Binding a HicB family protein at a helix beside a strand

How does a small protein hold on to a surface that is greasy in one place and charged in the next? The target here is a HicB family protein from Thiomonas, and the patch of interest joins a helix to the edge of a strand. The helix offers small and medium apolar side chains, flanked by lysines at one end and glutamate at the other. The strand offers backbone groups that want hydrogen-bonding partners, with aromatic side chains nearby. A binder has to satisfy all of this at once. Structures and binding effects alike are computed here, not measured, so read every outcome as a model's opinion.

The target's sequence: MAEYSFEIVSRNVDLGGGWALRLLEDGEERGGGVYPLAAYQGATAKEAGKMALAEALAEAESWIDTRRGGADELRADAP

The binder is a 75-residue minibinder, and the first template is this: SPAKRAAFEEAKSRLAELLRSGGPDSRAVIRAVVDVIIAYWEENGEENLTITPETFRSVLRTVAEENGIPFSDSQ

Predicted structure:
Amino acid sequence: MAEYSFEIVSRNVDLGGGWALRLLEDGEERGGGVYPLAAYQGATAKEAGKMALAEALAEAESWIDTRRGGADELRADAP
Amino acid sequence: SPAKRAAFEEAKSRLAELLRSGGPDSRAVIRAVVDVIIAYWEENGEENLTITPETFRSVLRTVAEENGIPFSDSQ
Repeated sequence: MAEYSFEIVSRNVDLGGGWALRLLEDGEERGGGVYPLAAYQGATAKEAGKMALAEALAEAESWIDTRRGGADELRADAP
Repeated sequence: SPAKRAAFEEAKSRLAELLRSGGPDSRAVIRAVVDVIIAYWEENGEENLTITPETFRSVLRTVAEENGIPFSDSQ
């Protein structure tokens, strides 16, 4: 059984700022994404950073939920 | 600073309101958690924190406990 986790880390401002998502399986990166400030128009840099982080977290939670949901179904304890 | 402390407390209040509603949109909860995290960092002068599932869960647990809201780790 694999352990699923994530890390969301700040990005260097010279690379566009924002956040980077690392999706982890047993501590090894299996996927991820980049959420630069430029993707969030019409906001201050601070608000763009919050929007980027929220989107990274939403993706991370969805990924984890999909993996854990599949594992739960293997137990045959469906409601 | 008092202003930053107030912003942090307000962010926690907004999250508590969402948790009390008994079925909030997960995107709204995520945004409220982000606001709490950023306000905490701004008040404490911290920058290079990595956000993990433990970070997310810790924020939810702390706010729920401070407000007497039932909290489950199964989210």

In its modelled complex, the binder's helix 2 lies along the target's helix. Ile30 covers Ala54, Leu57 and Ala58 of the target, Asp35 forms a salt bridge with the target's Lys50, and Glu42 does the same with Lys46. The binder's strand 1 pairs with the target's strand through Ile51, and helix 3 adds Pro53 and Phe56.

What happens if two charged positions on helix 2 become lysine, Arg27→Lys and Asp35→Lys, while Gln75→Leu changes the tail? Predicted binding is far weaker, and the template stays. Arg27 lay against the target's Ala58, whereas Lys27 only grazes Glu61. Asp35 gives up its salt bridge with Lys50, and Lys35 finds no steady partner. A likely reason is charge: a positive side chain now sits where a negative one answered a lysine. Residue 75 touches nothing before or after.

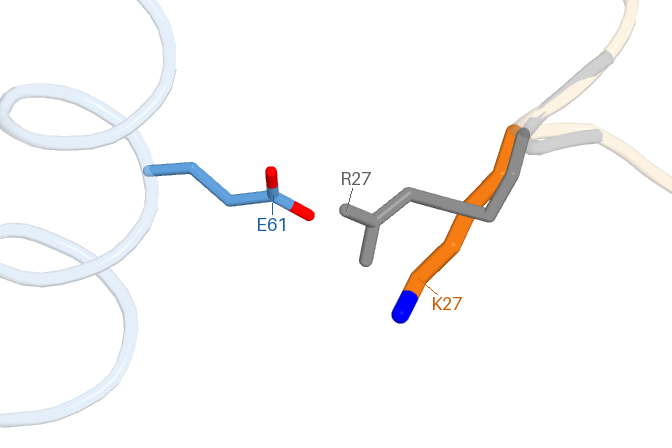
Arg27→Lys, with the old side chain in gray, the new one in orange and the target's Glu61 in blue. In every panel, a dashed line is a polar contact in that particular model; the discussion ignores those that don't recur across predictions.

Next, consider the strand and helix 3 together: Ile51→Tyr, Pro53→Lys and Phe56→Tyr. Can larger or more polar side chains serve here? This candidate is predicted to bind more weakly, so the template is kept. Tyr51 preserves the backbone pairing with the target's Ile8 and the contact with Leu53, and Tyr56 still reaches Leu57 and Glu61. Lys53 hydrogen-bonds to the backbone of Tyr4 but comes close to Arg68, a like charge that may count against it. The neighbouring Thr50 also loses Glu7 and Val9.

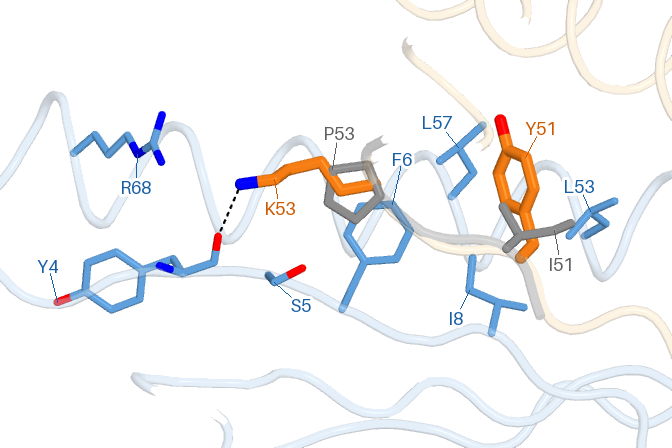
Ile51→Tyr and Pro53→Lys beside the target's Tyr4, Ser5, Phe6, Ile8, Leu53, Leu57 and Arg68.

Would a still bigger ring do at the strand? The candidate carries Ile51→Trp, with Ile38→Met and Glu42→His on helix 2. Predicted binding drops far below the template, which remains in place. The model finds no placement it trusts, so the new contacts cannot be read. What is at stake is clear enough: Ile51's strand pairing, Ile38's contact with the target's Lys50 and Glu42's salt bridge with Lys46. Tryptophan's bulk may be hard to fit at 51.

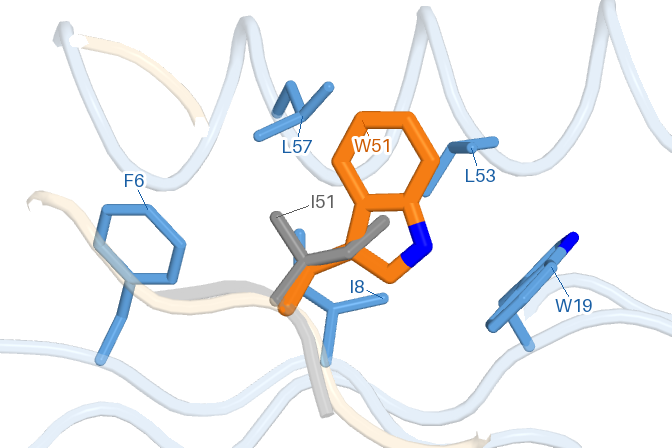
Ile51→Trp near the target's Phe6, Ile8, Trp19, Leu53 and Leu57.

And a charge at that same strand position? Here Ile51→Arg comes with Arg27→Lys and Glu42→Ala. The prediction is again far weaker binding, and the template does not change. Once more there is no reliable pose to inspect. Ile51 had rested on the target's Leu53, an apolar neighbour that a charged arginine probably suits poorly, though the loss of Glu42 could matter as much.

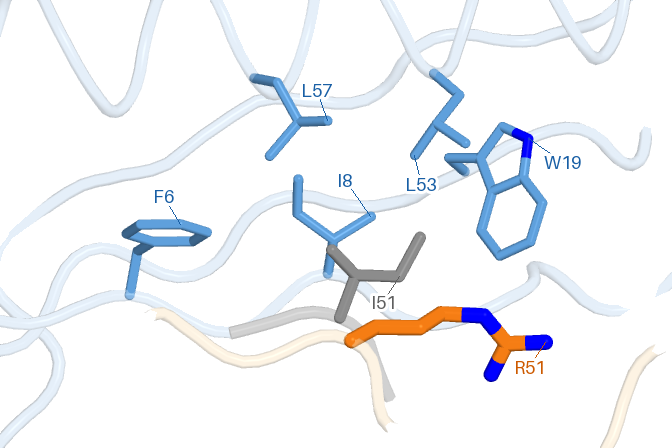
Ile51→Arg near the target's Phe6, Ile8, Trp19, Leu53 and Leu57.

Now go the other way, to a compact apolar side chain at three places: Ile38→Val, Leu49→Val and Ile51→Val. Does trimming cost contact? Predicted binding is stronger, and this candidate becomes the template. Val38 stays on the target's Lys50, and Val51 keeps both the pairing with Ile8 and the contact with Leu53. Val49 only brushes the strand and Trp19, much as Leu49 did. Arg27 gains a salt bridge with Glu55, and Trp41 now reaches Leu53. These shifts are modest and do not show which swap deserves the credit.

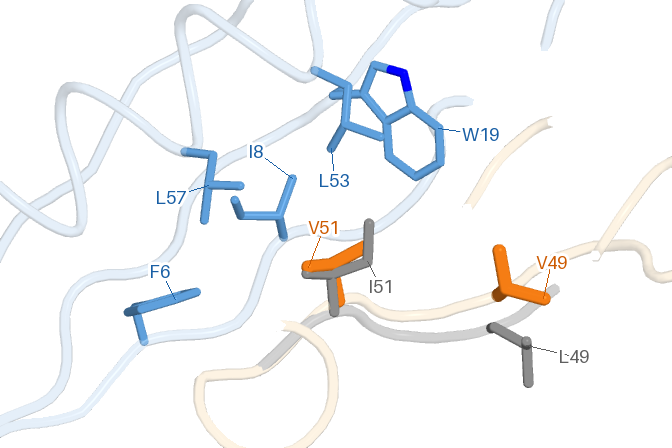
Ile51→Val and Leu49→Val beside the target's Phe6, Ile8, Trp19, Leu53 and Leu57.

If valine is accepted at 38, what about going back to isoleucine, Val38→Ile, along with Trp41→Tyr and Glu42→Gly? The computed binding is weaker, and the template holds. Ile38 actually touches more of the target: Trp19, Lys50 and Leu53. But Tyr41 loses the contacts Trp41 had with Trp19 and Leu53, and Gly42 has no side chain to pair with Lys46. That missing negative charge is a plausible cost. The whole pose also shifts, which blurs the comparison.

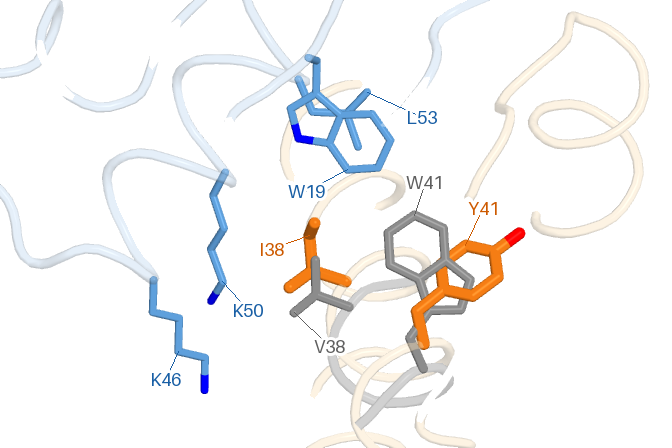
Val38→Ile and Trp41→Tyr near the target's Trp19, Lys46, Lys50 and Leu53.

Can more grease help? Try Arg31→Leu and Val38→Ala on helix 2, with Pro53→Phe at helix 3. Weaker binding is predicted, so the template carries on. Arg31 had bridged to the target's Glu47 and lain on Lys50; Leu31 turns to Ala54 instead. Ala38 keeps Lys50, and Phe53 gains a backbone pairing with Phe6 and touches Arg68. Perhaps an apolar residue 31 leaves charged neighbours unanswered, but the pose moves too, and the three swaps cannot be separated.

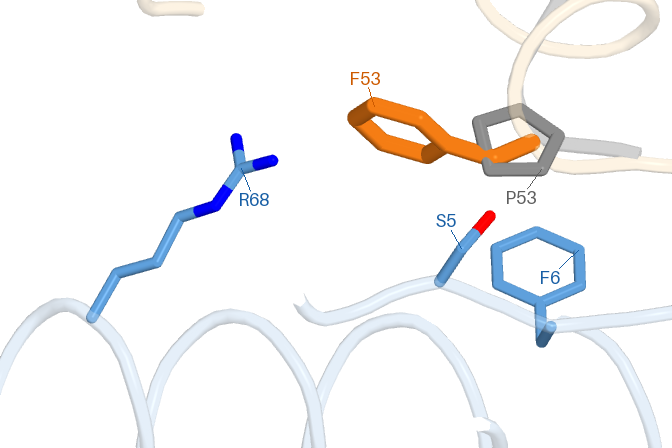
Pro53→Phe beside the target's Ser5, Phe6 and Arg68.

How much does a little lost bulk matter at two apolar contacts, Ile30→Val and Val51→Ala? Hardly at all: predicted binding is about level, and the template is retained. Val30 gives up Ala58 but keeps the target's Ala54 and Leu57. Ala51 holds its backbone pairing with Ile8 while losing side-chain contact with Ile8 and Leu53. New backbone bonds from Val49 to Ser10 may make up the difference.

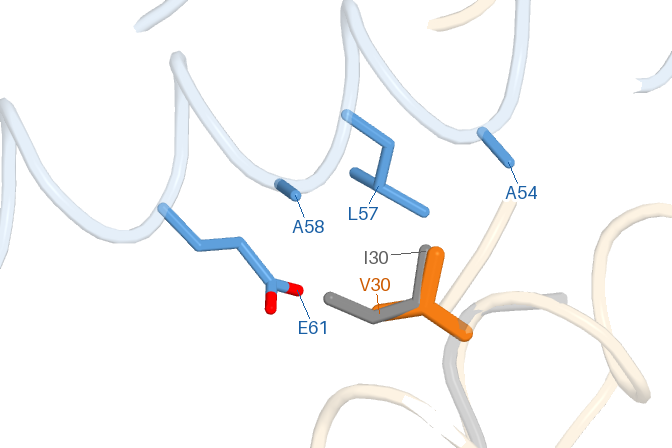
Ile30→Val near the target's Ala54, Leu57, Ala58 and Glu61.

What if polarity is added around the edges, with Ala28→Glu, Trp41→Arg and Phe56→Tyr? Predicted binding barely moves, and the template stays as it is. Glu28 meets nothing, as Ala28 did. Arg41 still lies on the target's Trp19 but drops Leu53, and Tyr56 keeps Leu57 while letting Glu61 go. The strand again picks up backbone bonds to Ser10, which may balance these small losses.

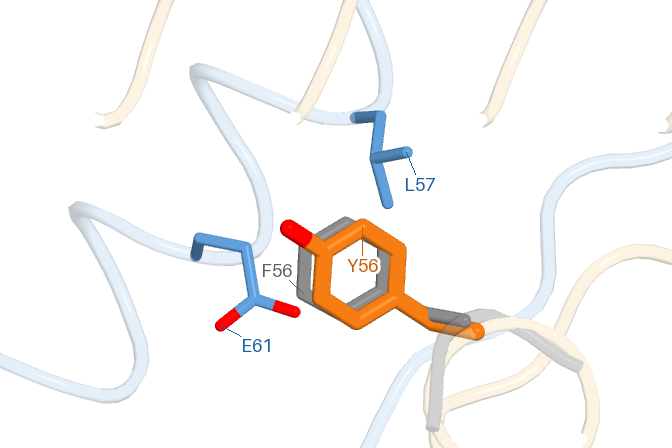
Phe56→Tyr beside the target's Leu57 and Glu61.

Return to the charged pair on helix 2: Arg27→Lys again, now with Asp35→His. Does histidine do the aspartate's job? Binding is predicted to be weaker, and the template is unchanged. Lys27 loses both the salt bridge with the target's Glu55 and the contact with Ala58. His35 still touches Lys50, but without a salt bridge. The likely cost is the negative charge that Asp35 supplied, though Arg27 changed as well.

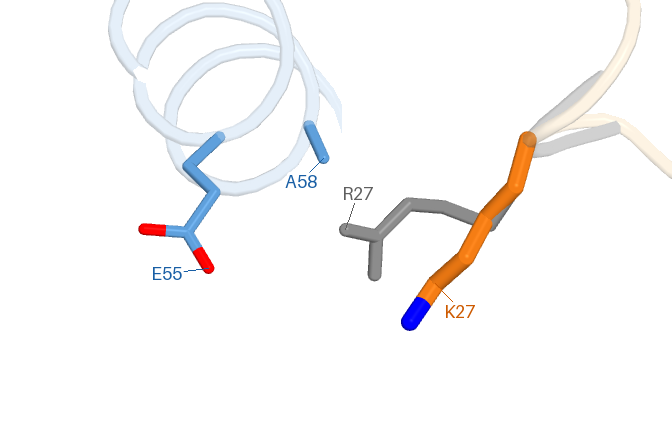
Arg27→Lys near the target's Glu55 and Ala58.

Threonine is at home in strands and can hydrogen-bond, so where do Val49→Thr and Pro53→Thr lead? To a prediction about equal to the template, which is therefore kept. Thr49 pairs its backbone with the target's Ser10, and Thr53 bonds with Phe6 through both backbone and side chain. Meanwhile Thr50 loses Glu7 and Val9. The new polar contacts may simply offset the lost ones.

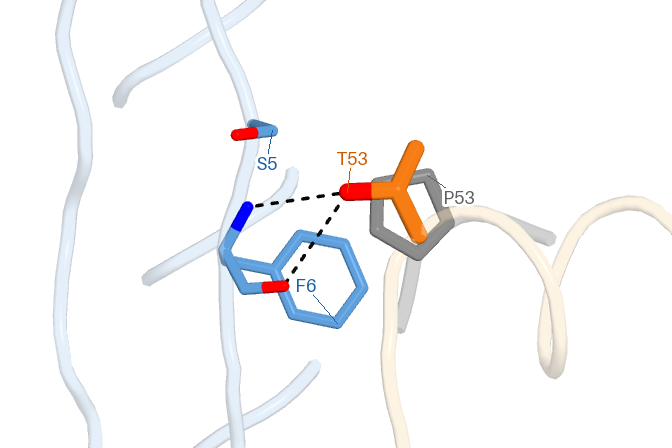
Pro53→Thr beside the target's Ser5 and Phe6.

Can a charge replace grease in the middle of helix 2? This candidate has Ile30→Arg, with Asn48→Asp in the loop and Phe56→Val on helix 3. Predicted binding is roughly unchanged, and the template remains. Arg30 leaves the target's Ala54 but keeps Leu57 and Ala58, and adds a salt bridge with Glu61 that may pay for the lost contact. Asp48 grazes Ser10 just as Asn48 did, and Val56 retains only Leu57.

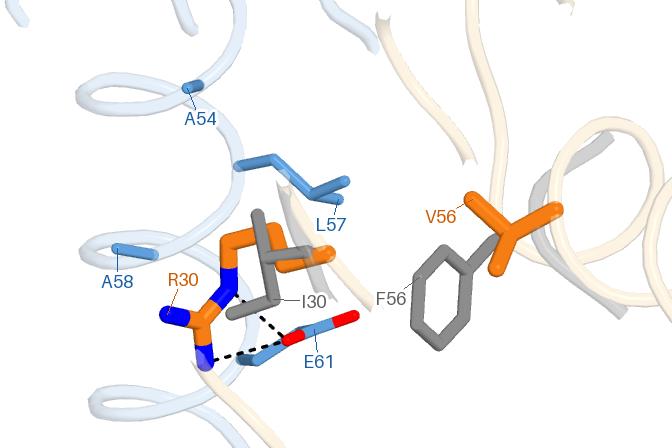
Ile30→Arg and Phe56→Val near the target's Ala54, Leu57, Ala58 and Glu61.

Suppose an aromatic ring is offered to the target's Trp19 through Val49→Phe, together with Arg31→Phe and Asp35→Lys. Is the extra contact worth having? The candidate comes out weaker in predicted binding, and the template survives. Phe49 does rest on Trp19 and forms backbone bonds with Ser10. Yet Phe31 exchanges the target's Glu47 and Lys50 for Ala54, and Lys35 loses the salt bridge with Lys50. Like charge at 35 is the plainest suspect.

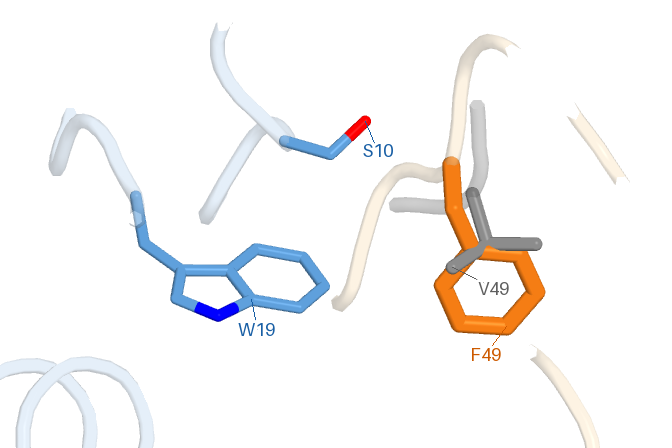
Val49→Phe beside the target's Ser10 and Trp19.

What do three larger apolar side chains bring: Val38→Leu, Glu42→Leu and Phe56→Trp? Far weaker predicted binding, and no change of template. Leu38 spreads over the target's Trp19, Lys50 and Leu53, and Trp56 still meets Leu57. Leu42, however, has no steady contact where Glu42 had a salt bridge with Lys46. An apolar side chain cannot answer that lysine's charge, which may explain part of the drop.

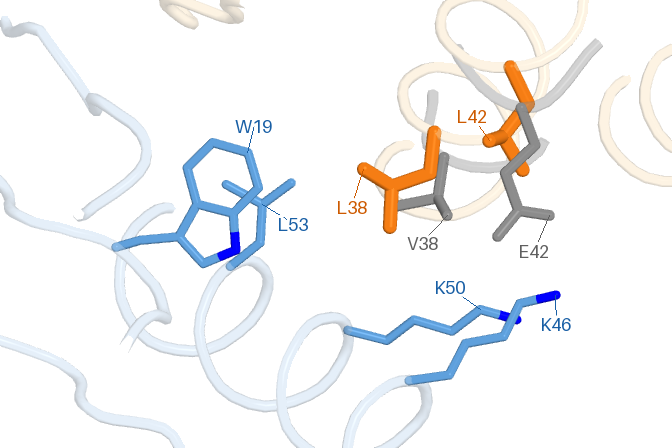
Val38→Leu and Glu42→Leu near the target's Trp19, Lys46, Lys50 and Leu53.

Now a candidate that gives up contact on paper: Arg31→Gln, Val34→Ala and Trp41→Arg. Where does it land? Its predicted binding is stronger, and it becomes the new template. Gln31 hydrogen-bonds to the backbone of the target's Lys50 and touches Ala54. Ala34 keeps Leu53 and Ala54 but leaves Lys50, while Arg41 merely skims Ser10 and Trp19. Salt bridges from Arg27, Arg31 and Asp35 disappear, although Asp35 still lies against Lys50. The contacts show a trade rather than an obvious gain, so the result stays partly unexplained.

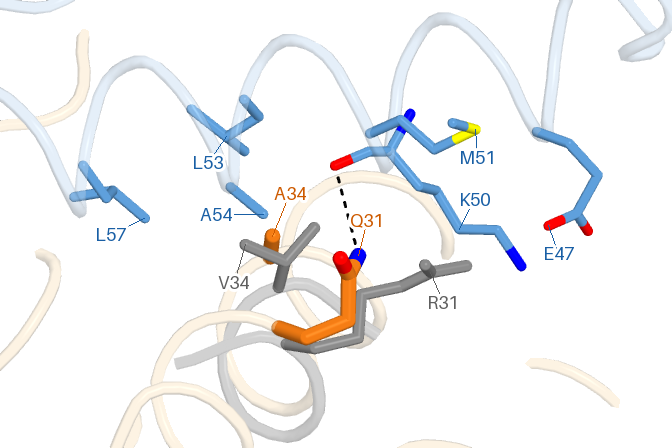
Val34→Ala and Arg31→Gln near the target's Glu47, Lys50, Met51, Leu53, Ala54 and Leu57.

Does the new template respond differently to Ile30→Arg, this time with Phe56→Tyr? No, predicted binding is about the same, and the template stands. Arg30 again swaps the target's Ala54 for a salt bridge with Glu61 while holding Leu57 and Ala58. Tyr56 keeps Leu57, and Gln31 lets go of Ala54. As before, the added charge pair may roughly cover what is lost.

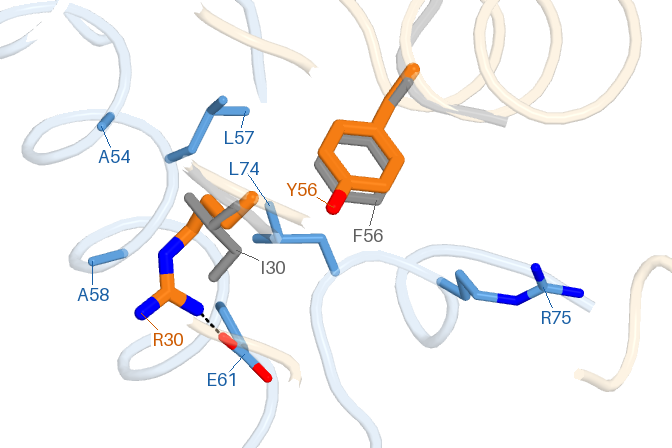
Ile30→Arg and Phe56→Tyr near the target's Ala54, Leu57, Ala58, Glu61, Leu74 and Arg75.

Finally, what can a residue do that touches nothing? Ala39 on helix 2 is idle, and Asn48 in the loop only grazes the target's Ser10. Take Ala39→Asp and Asn48→Glu. Predicted binding is stronger, and the template moves to this candidate. Asp39 forms salt bridges with both Lys46 and Lys50, while Glu48 grazes Ser10 as before. A negative charge between two lysines is the likelier source of the gain, but no candidate tests it alone.

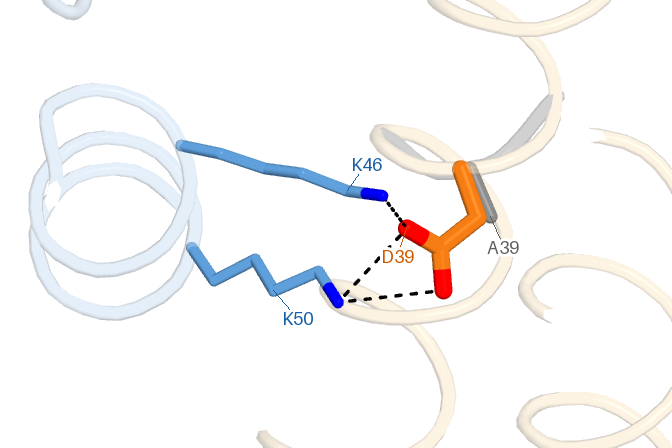
Ala39→Asp beside the target's Lys46 and Lys50.

That last candidate is the overall best, with predicted binding far stronger than the starting design's: SPAKRAAFEEAKSRLAELLRSGGPDSRAVIQAVADVIVDYREENGEEEVTVTPETFRSVLRTVAEENGIPFSDSQ

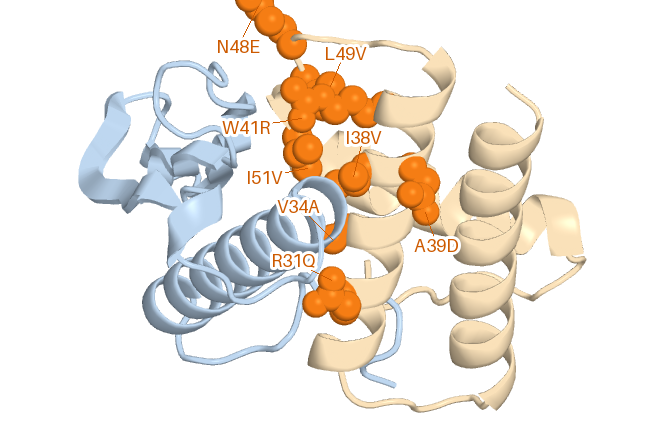
The whole final complex, target in pale blue and binder in pale orange, with side chains that differ from the start as orange spheres.

So what does this target seem to want? Along helix 2, the predictions favor negative charge facing Lys46 and Lys50. Asp35 and Glu42 are best left alone, since every candidate that replaced either one is predicted weaker, and Asp39 appears to add to them. Arg27 is also safer kept, though its lysine swaps always came with other changes. At 31, glutamine appears in a stronger candidate, leucine and phenylalanine in weaker ones. Apolar contact with Leu53, Ala54 and Leu57 matters, but it need not be bulky: alanine serves at 34, and position 30 accepts isoleucine, valine or arginine.

On strand 1, position 51 favors a small or medium apolar side chain that keeps the pairing with Ile8; tyrosine, tryptophan and arginine all appear in weaker candidates. Valine or threonine suits 49. On helix 3, proline or threonine looks suitable at 53, while 56 tolerates phenylalanine, tyrosine or valine against Leu57. Above all, avoid placing lysine at 35 or removing the acid at 42. Most swaps came in company, so treat these as leanings to test one at a time.